The target is xanthine phosphoribosyltransferase 1 from Clostridium botulinum: MEKLQNRILQEGHALSETVLKVDSFLNHQVDPDLMYEIGTYFKNYFKEHKITKVFTIESSGIAPAVMTAMQMNLPMVILKKQASKILNGDVYQTTVHSFTKGLDYELTLSKKYIAKEDNILIIDDFLANGEAALGAARLVKEAGAKVAGMGIVIEKSFQPGRKMLEDKGYDVYSLARIAKLQKGLIEFVK

The starting binder is a 91-residue minibinder: SEERLKEIERELRELLKEIFELIGEYIEEMEKLREELERAMKDPDASKKEIRFRKFLIAEEADDFQEELYELMEKIREKMREREREREKNQ

Predicted structure:
């Protein structure tokens, strides 16, 4: 998606070899026109995948997921981050490690929002190490449903997440794929 | 009519602006609440009552946001259907 790449070059801040900040248009201040186009790219790629629901992980993935779900006319479910396990059996849960925070959390899905017949599109804003996306996929599998694919706004292709997801057979579609980051430098996959 | 279609599209743009402003505010507020909880959990002087209260604030913020989000999503879906009906009349 050329417009997204241009916006990343214009307004993104590469702070290190691993950190890219996009707060001005994606993570904090959300640009509605850009987000509408992002949803259109995901709709066009996934329209033949027979998707029944859009899943996303709180909080920064919500905007692209909302736009995609609205354009595809599908329900959306927000997977919640919980500090501890819930023992009453009304939820599916899986432990996810946050490399940014150095802490674990319980990614949580209410059982009432998924059935074994469901075919799920997972939308997230970033793909780096892949733990959150893998966690979401584990929840879908635990429910007996299928993952139709994963839509990623910005992929750090130099980190292991892409390969881990592909090795498990997931269809990963990323709108901007970053090959390299350095302070002041952003290079995209060609 | 063409004028009616322009009005529908203007209203849709305003709803999209509103929902994304809501999402952006939620992202910022949730980051703040989670940082406060993490700080309290690492502080040996923080009481169990303070930690429970900070978990409650996170849950309340998430519930309030989800209610507002779904209301706006439904308004946007209705406006998109209205746009499609108006486009059919103009063709």
């Amino acid at each position: 998606m050329e417009k997204l790449q241009n916006r990343i070059l214009q307004e993104g801040h590469a702070l290190s070899e691993t950190v890219l900040k996009v707060d001005s248009f994606l993570n904090h201040q959300v640009d509605p026109d850009l987000m509408y186009e992002i949803g259109t790219y995901f709709k066009n790629y996934f329209k033949e995948h027979k998707i029944t629901k859009v899943f996303t992980i709180e909080s920064s993935g919500i905007a692209p997921a909302v736009m995609t779900a609205m354009q595809m006319n599908l329900p959306m479910v927000i997977l919640k981050k919980q500090a501890s396990k819930i023992l009453n059996g009304d939820v599916y849960q899986t432990t996810v490690h946050s490399f940014t925070k150095g802490l674990d959390y319980e990614l949580t899905l209410s059982k009432k929002y998924i059935a074994k017949e469901d075919n799920i599109l997972i939308i997230d804003d970033f793909l780096a190490n892949g733990e959150a996306a893998l966690g979401a996929a584990r929840l879908v599998k635990e429910a007996g449903a299928k993952v139709a694919g994963m839509g990623i706004v910005i992929e750090k292709s130099f980190q292991p997440g892409r390969k881990m997801l592909e090795d498990k057979g997931y269809d990963v579609y990323s709108l901007a794929r970053i090959a390299k980051l350095q302070k002041g430098l952003i290079e995209f996959v060609k | 009519s063409e004028e009616r279609l322009k009005e529908i599209e203007r209203e849709l743009r305003e709803l999209l602006k509103e929902i994304f402003e809501l999402i952006g505010e939620y992202i910022e507020e949730m980051e703040k609440l989670r940082e406060e909880l993490e700080r309290a959990m690492k502080d040996p002087d923080a009481s169990k009552k303070e930690i429970r209260f900070r978990k409650f604030l996170i849950a309340e913020e998430a519930d309030d946001f989800q209610e507002e989000l779904y209301e706006l999503m439904e308004k946007i879906r209705e406006k998109m259907r209205e746009r499609e009906r108006e486009r059919e009349k103009n063709q």

The site centers on a hydrophobic, largely helical patch of the target that includes Met35, Tyr36, Ile62, Ala63, Val66, Met67 and Met70. Around it lie loops bearing Asn27, His28, Glu58 and Ser59, and a strand bearing Ile78 and Lys80. The binder lays two helices across this surface. Every structure and binding outcome here is a computed prediction, and nothing has been measured.

## Candidate 1: positions 31 and 80

With Glu31 to Asn and Met80 to Trp, predicted binding is about the same, so the starting design remains the current lead. Asn31 gives up a hydrogen bond to the target's His28. Trp80 settles against the target's Tyr36, Met70 and Gln71, where methionine made only glancing contact, but the binder's Leu16 loses Tyr36. Gains and losses may cancel.

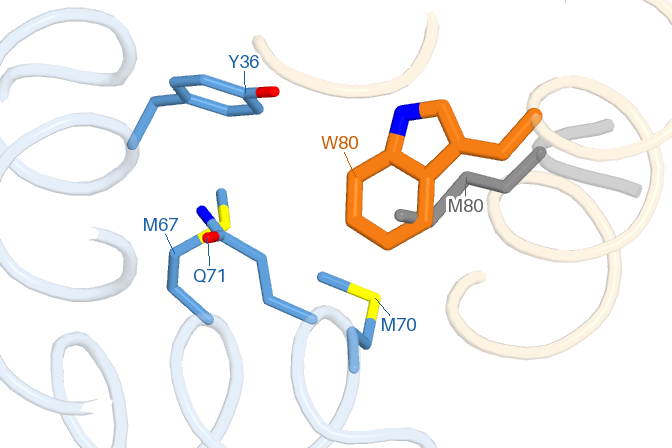
Met80 to Trp near the target's Tyr36, Met67, Met70 and Gln71, with the old side chain gray, the new one orange and target residues blue. Here and below, any dashes link polar atoms that lie close in one sampled model; the description keeps to bonds found in a majority of the models.

## Candidate 2: positions 27 and 28

Ile27 to Asn and Glu28 to Lys together are predicted to strengthen binding, and this becomes the current lead. Isoleucine rested against the target's Asn27, Ser59 and Ser60. The new asparagine stays against Ser59 and hydrogen bonds to the backbone of the target's Asn27, plausibly a better match for these polar loops. Lys28 lies along the target's His28, which glutamate only brushed. Either mutation could be responsible.

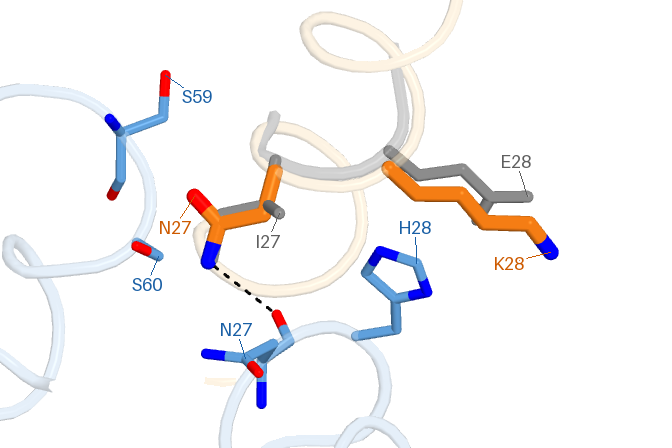
Ile27 to Asn and Glu28 to Lys beside the target's Asn27, His28, Ser59 and Ser60.

## Candidate 3: positions 23 and 42

Combining Ile23 to Ser with Lys42 to Glu ranks far worse, and the binder can no longer be placed reliably. In the lead, Ile23 covers the target's Ile62, Ala63 and Val66, while Lys42 bonds to the backbone of the target's Lys101 and touches Leu103. A small, polar serine would leave the hydrophobic patch poorly covered, though the charge reversal may also hurt.

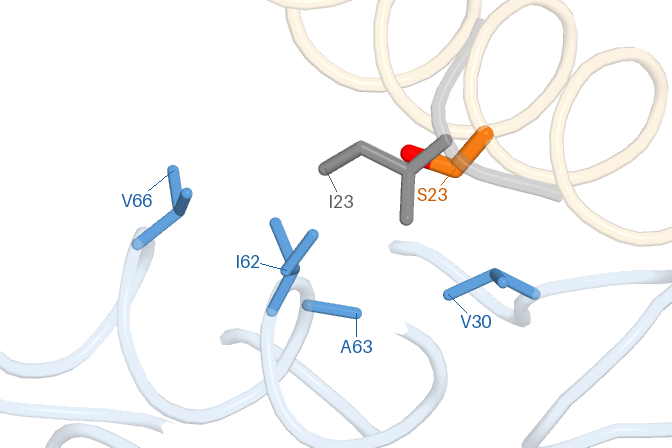
Ile23 to Ser, laid onto the earlier design's pose, with the target's Val30, Ile62, Ala63 and Val66.

## Candidate 4: positions 20 and 80

Phe20 to Glu with Met80 to Tyr is predicted to bind far more weakly, again without a trustworthy pose. Phe20 normally nestles among the target's Val30, Pro32, Met35, Ala63 and Met67, where burying a charge would be costly. That is the likelier cause, since Met80 only grazes the target's Tyr36 and Met70, and an aromatic ring was tolerated there in candidate 1.

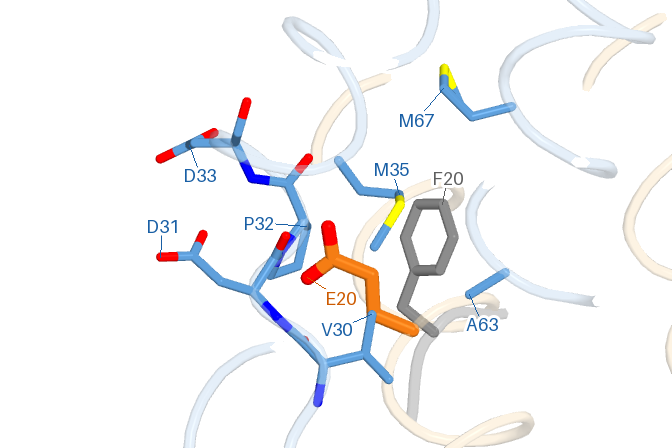
Phe20 to Glu, laid onto the earlier design's pose, with target residues including Val30, Pro32, Met35, Ala63 and Met67.

## Candidate 5: positions 31 and 70

Glu31 to Met plus Tyr70 to Gln is predicted to weaken binding greatly. Met31 cannot keep the hydrogen bond to the target's His28, and Gln70 loses tyrosine's light touch on the target's Met76 and Ile78. The binder's Gln66 also lets go of the target's Lys80. Candidate 1 lost the His28 bond without an overall penalty, so that loss alone probably does not explain the drop.

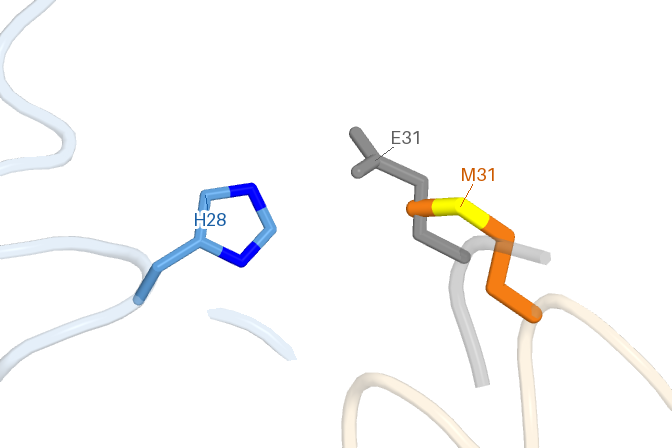
Glu31 to Met beside the target's His28.

## Candidate 6: position 66

Gln66 to Glu, on the second helix, ranks better and is carried forward. Glutamine made a hydrogen bond to the target's Lys80. Glutamate turns this into a salt bridge and also leans against the target's Ile78. Because the side chains are nearly the same shape and nothing else is mutated, pairing a negative charge with the lysine is the natural explanation.

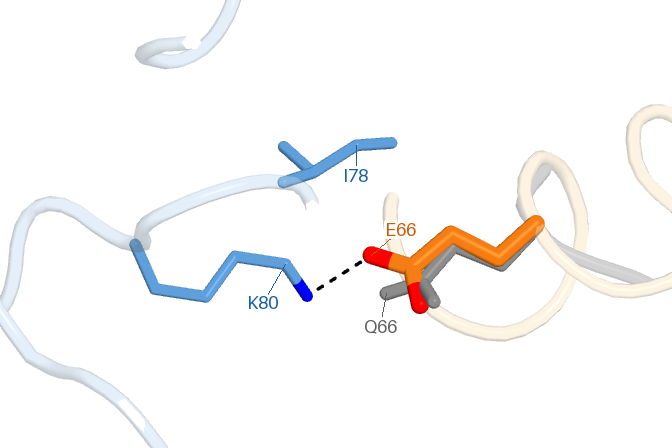
Gln66 to Glu with the target's Ile78 and Lys80.

## Candidate 7: position 62

Ala62 to Ser leaves the ranking essentially unchanged, and the lead stays. The new hydroxyl hydrogen bonds to the target's Lys80, which alanine scarcely reached, while the binder's Glu66 slips off Ile78. Another partner may add little for a lysine already in a salt bridge.

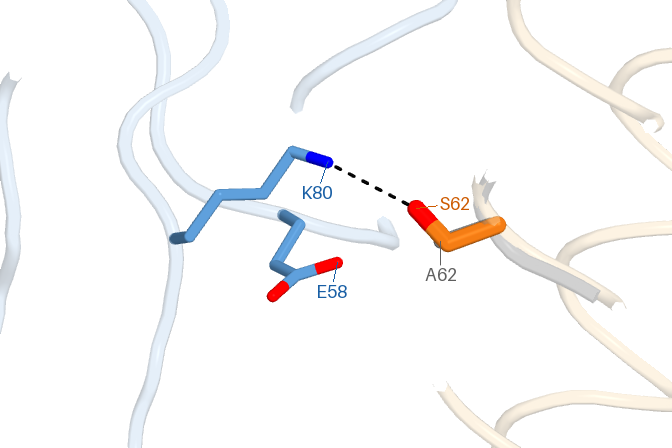
Ala62 to Ser near the target's Glu58 and Lys80.

## Candidate 8: position 27

Changing the binder's Asn27 to His is predicted to weaken binding. The ring touches the target's Asn27, His28, Ser59 and Ser60, but the backbone hydrogen bond is gone. New bonds from the binder's Arg34 to the target's Lys81 backbone, and from Arg77 to the target's Asn73, do not compensate. A well-placed bond seems to count for more here than broader contact.

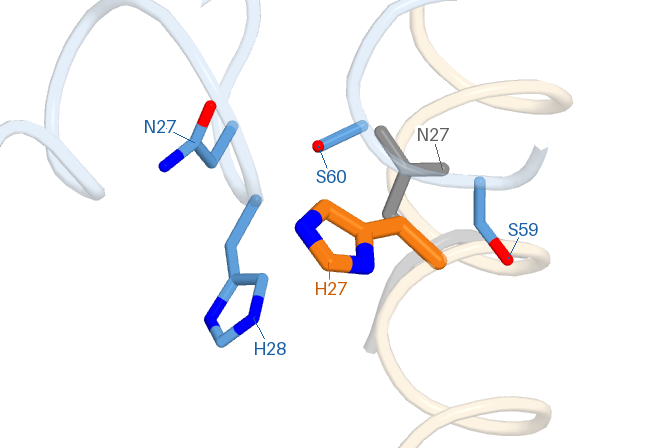
The binder's Asn27 to His among the target's Asn27, His28, Ser59 and Ser60.

## Candidate 9: position 29

Glu29 to Lys makes no real difference to predicted binding. Neither side chain engages the target consistently, which is probably why even a charge reversal is tolerated.

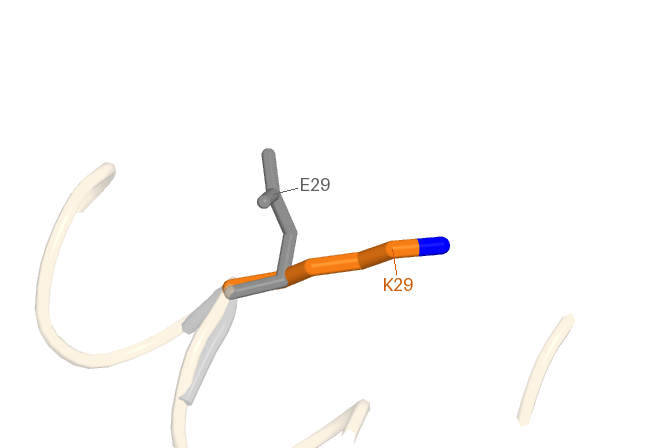
Glu29 to Lys, with no target residue close enough to draw.

## Candidate 10: position 25

After Glu25 to Asn, the design ranks level with the current lead. Both residues just skim the target's His28. The binder's Met30 moves into closer contact with the target's Ser59, to no evident benefit.

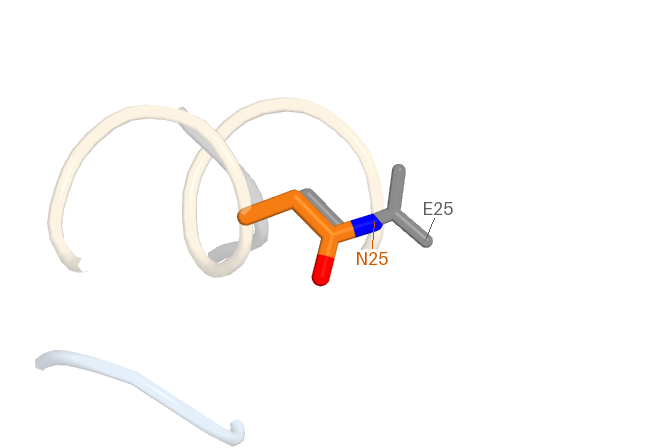
Glu25 to Asn, with no target residue near enough to be shown.

## Candidate 11: positions 27 and 69

Asn27 to Leu and Leu69 to Ala yield a binder predicted to bind much more weakly. Leu27 touches the target's Asn27, Ser59 and Ser60, as the original isoleucine did, but cannot make the backbone hydrogen bond. Ala69 falls short of the target's Val66, which Leu69 covered. Both losses may contribute.

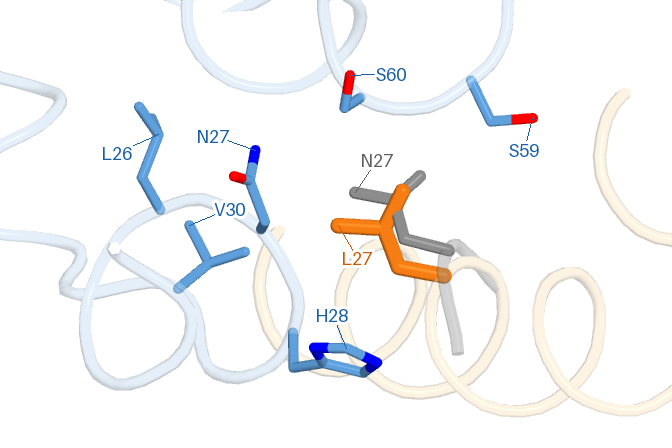
The binder's Asn27 to Leu near target residues including Asn27, His28, Ser59 and Ser60.

## Candidate 12: positions 30 and 74

With Met30 to Asp and Glu74 to Pro, the design is predicted to bind more tightly and becomes the current lead. Asp30 sits against the target's Ser59 and hydrogen bonds to it, where methionine hardly made contact. Position 74 has no lasting contact before or after, but proline tends to bend a helix, and the second helix's contacts do shift. Arg77 gains a bond to the target's Asn73 and Met80 meets Gln71, while Glu66 leaves the target's Ile78 and Met73 leaves Met76. The two mutations' contributions cannot be separated.

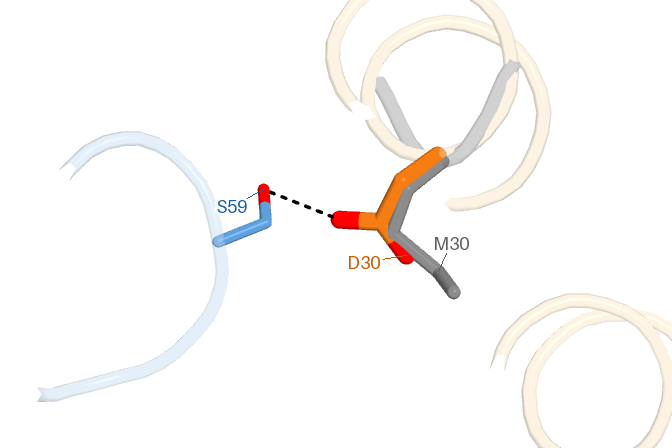
Met30 to Asp beside the target's Ser59.

## Candidate 13: positions 38 and 65

Glu38 to Lys with Phe65 to Ile ranks about the same and is not kept. Position 38 trades a salt bridge with the target's Lys101 for a bond to that residue's backbone and contact with Leu103. Ile65 loses phenylalanine's contact with the target's Ile62, and the binder's Arg77 releases Asn73. These interactions appear negotiable.

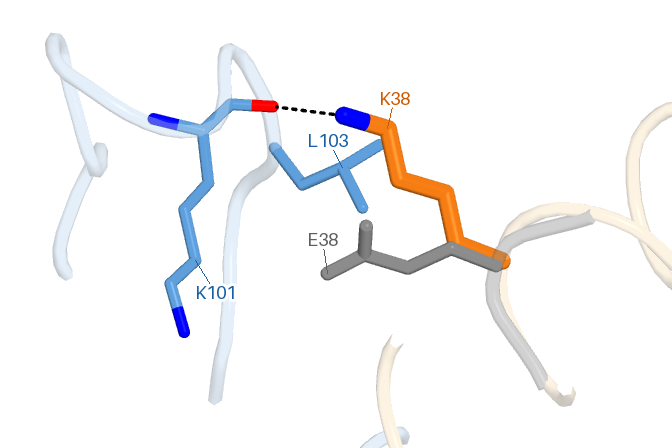
Glu38 to Lys with the target's Lys101 and Leu103.

## Candidate 14: positions 19 and 88

Predicted binding holds steady with Ile19 to Leu and Glu88 to Ala. Leu19 brushes the target's Val66, as isoleucine did, and also Met70, while position 88 stays clear of the target. The binder's Ile23 and Leu69 lose Val66 and Arg77 loses Asn73, and the contacts do not explain why this costs so little.

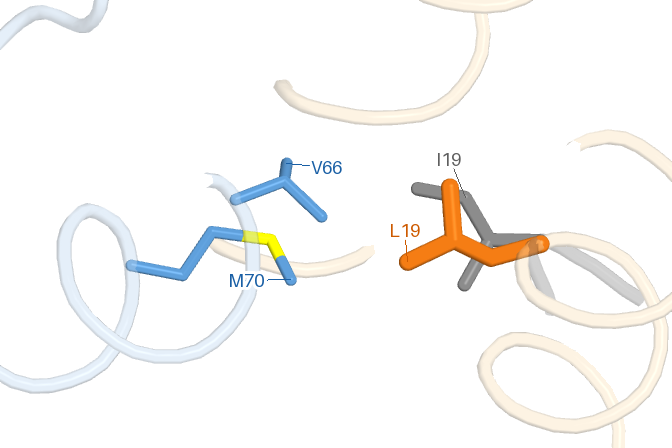
Ile19 to Leu near the target's Val66 and Met70.

## Candidate 15: position 76

Ile76 to Val ranks alongside the current lead without replacing it. Valine is a carbon smaller but still rests against the target's Met70, so either branched hydrophobic side chain seems adequate.

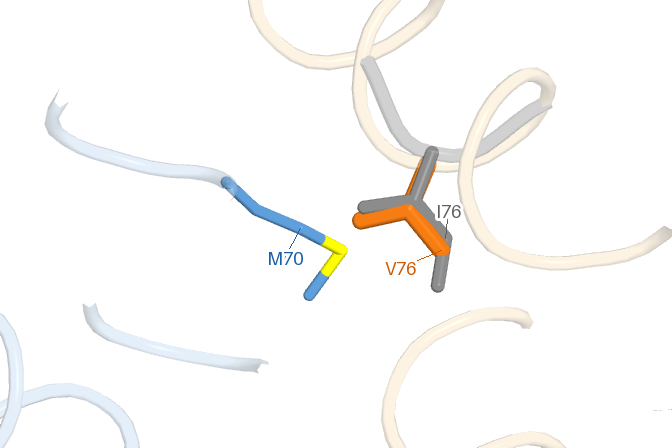
Ile76 to Val against the target's Met70.

## Candidate 16: positions 28 and 35

Lys28 to Thr and Glu35 to Arg produce no clear change in predicted binding. Thr28 keeps contact with the target's His28 and adds a hydrogen bond, while Arg35 loses a faint contact with the target's Lys101. The binder's Asn27 and Glu31 settle against Ser59 and His28, respectively. Position 28 apparently does not require a positive charge.

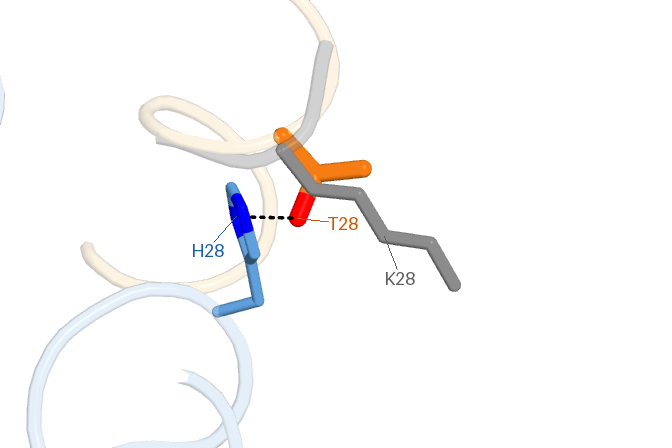
Lys28 to Thr beside the target's His28.

## Candidate 17: positions 16 and 19

Leu16 to Asn with Ile19 to Trp ranks far worse. Leu16 lay against the target's Tyr36 and Met67, which the polar asparagine only grazes. Trp19 presses onto the target's Val66 and Met70, but the binder's Ile23 loses Ile62 and Val66, and Leu69 loses Val66. Glu66 regains Ile78. The large ring may prop the helices off the patch, though losing the leucine could matter as much.

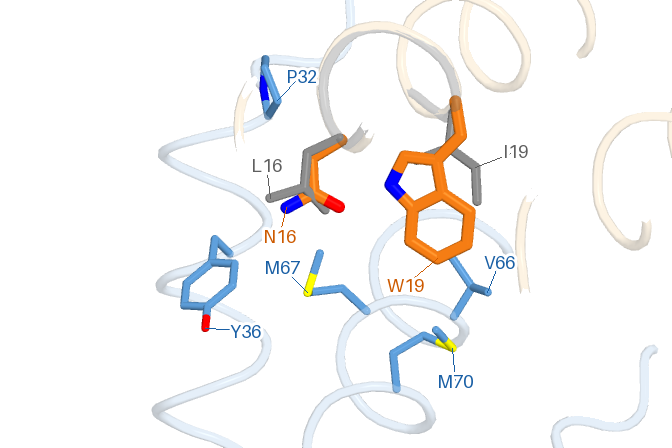
Leu16 to Asn and Ile19 to Trp with the target's Pro32, Tyr36, Val66, Met67 and Met70.

## Candidate 18: positions 45 and 55

Asp45 to Lys with Lys55 to Ile leaves predicted binding about where it was. Position 45, in the binder's loop, stays away from the target. Ile55 loosens lysine's contact with the target's Ala83, which seems to contribute little.

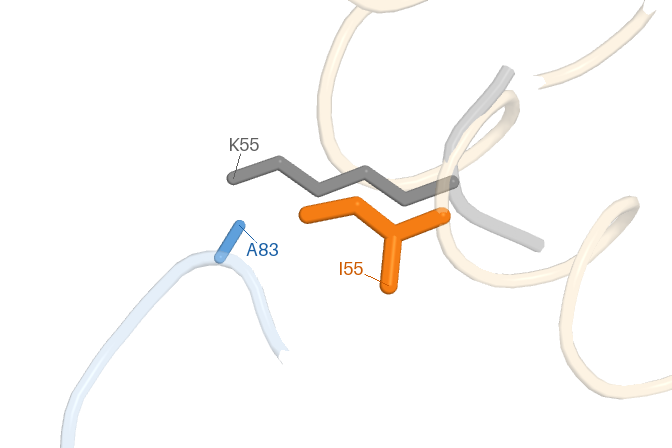
Lys55 to Ile near the target's Ala83.

## What this target wants

The best design is candidate 12, which carries Ile27 to Asn, Glu28 to Lys, Met30 to Asp, Gln66 to Glu and Glu74 to Pro. It ranks far better than the start and has a confidently predicted interface.

Its sequence is: SEERLKEIERELRELLKEIFELIGEYNKEDEKLREELERAMKDPDASKKEIRFRKFLIAEEADDFEEELYELMPKIREKMREREREREKNQ

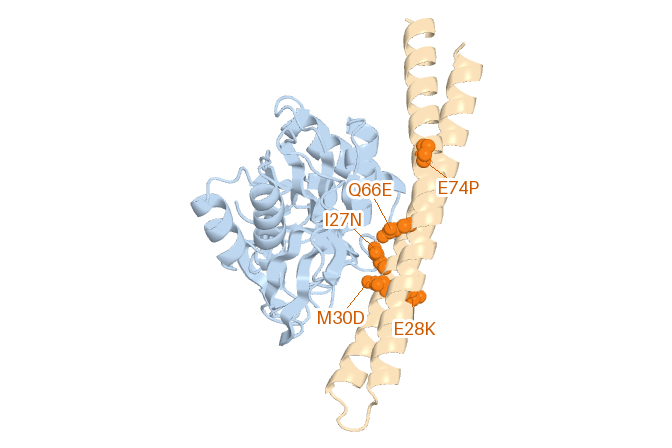
The final complex, with the target pale blue, the binder pale orange and side chains that differ from the start as orange spheres.

The predictions favor a hydrophobic center built on the binder's Leu16, Phe20 and Ile23, with Leu69, Met73 and Ile or Val at 76 covering the target's Val66 and Met70. Candidates that put polar residues at 16, 20 or 23, tryptophan at 19 or alanine at 69 all rank far worse, although each carries a second mutation.

Around that center, they favor polar side chains matched to specific partners. The best-supported are Glu66, paired with the target's Lys80, and the binder's Asn27, bonded to the loop backbone where histidine and leucine lose the bond. Asp30 against the target's Ser59 is promising, but it was only tried alongside Pro74. Salt bridges from the binder's Arg13 and Arg34 to the target's Asp33 and Glu58 are present at both start and finish but were never tested. Positions 25, 29, 45 and 88 appear tolerant. Above all, the predictions favor keeping the hydrophobic patch covered, and avoiding bulk that gains contact at the expense of a well-placed hydrogen bond.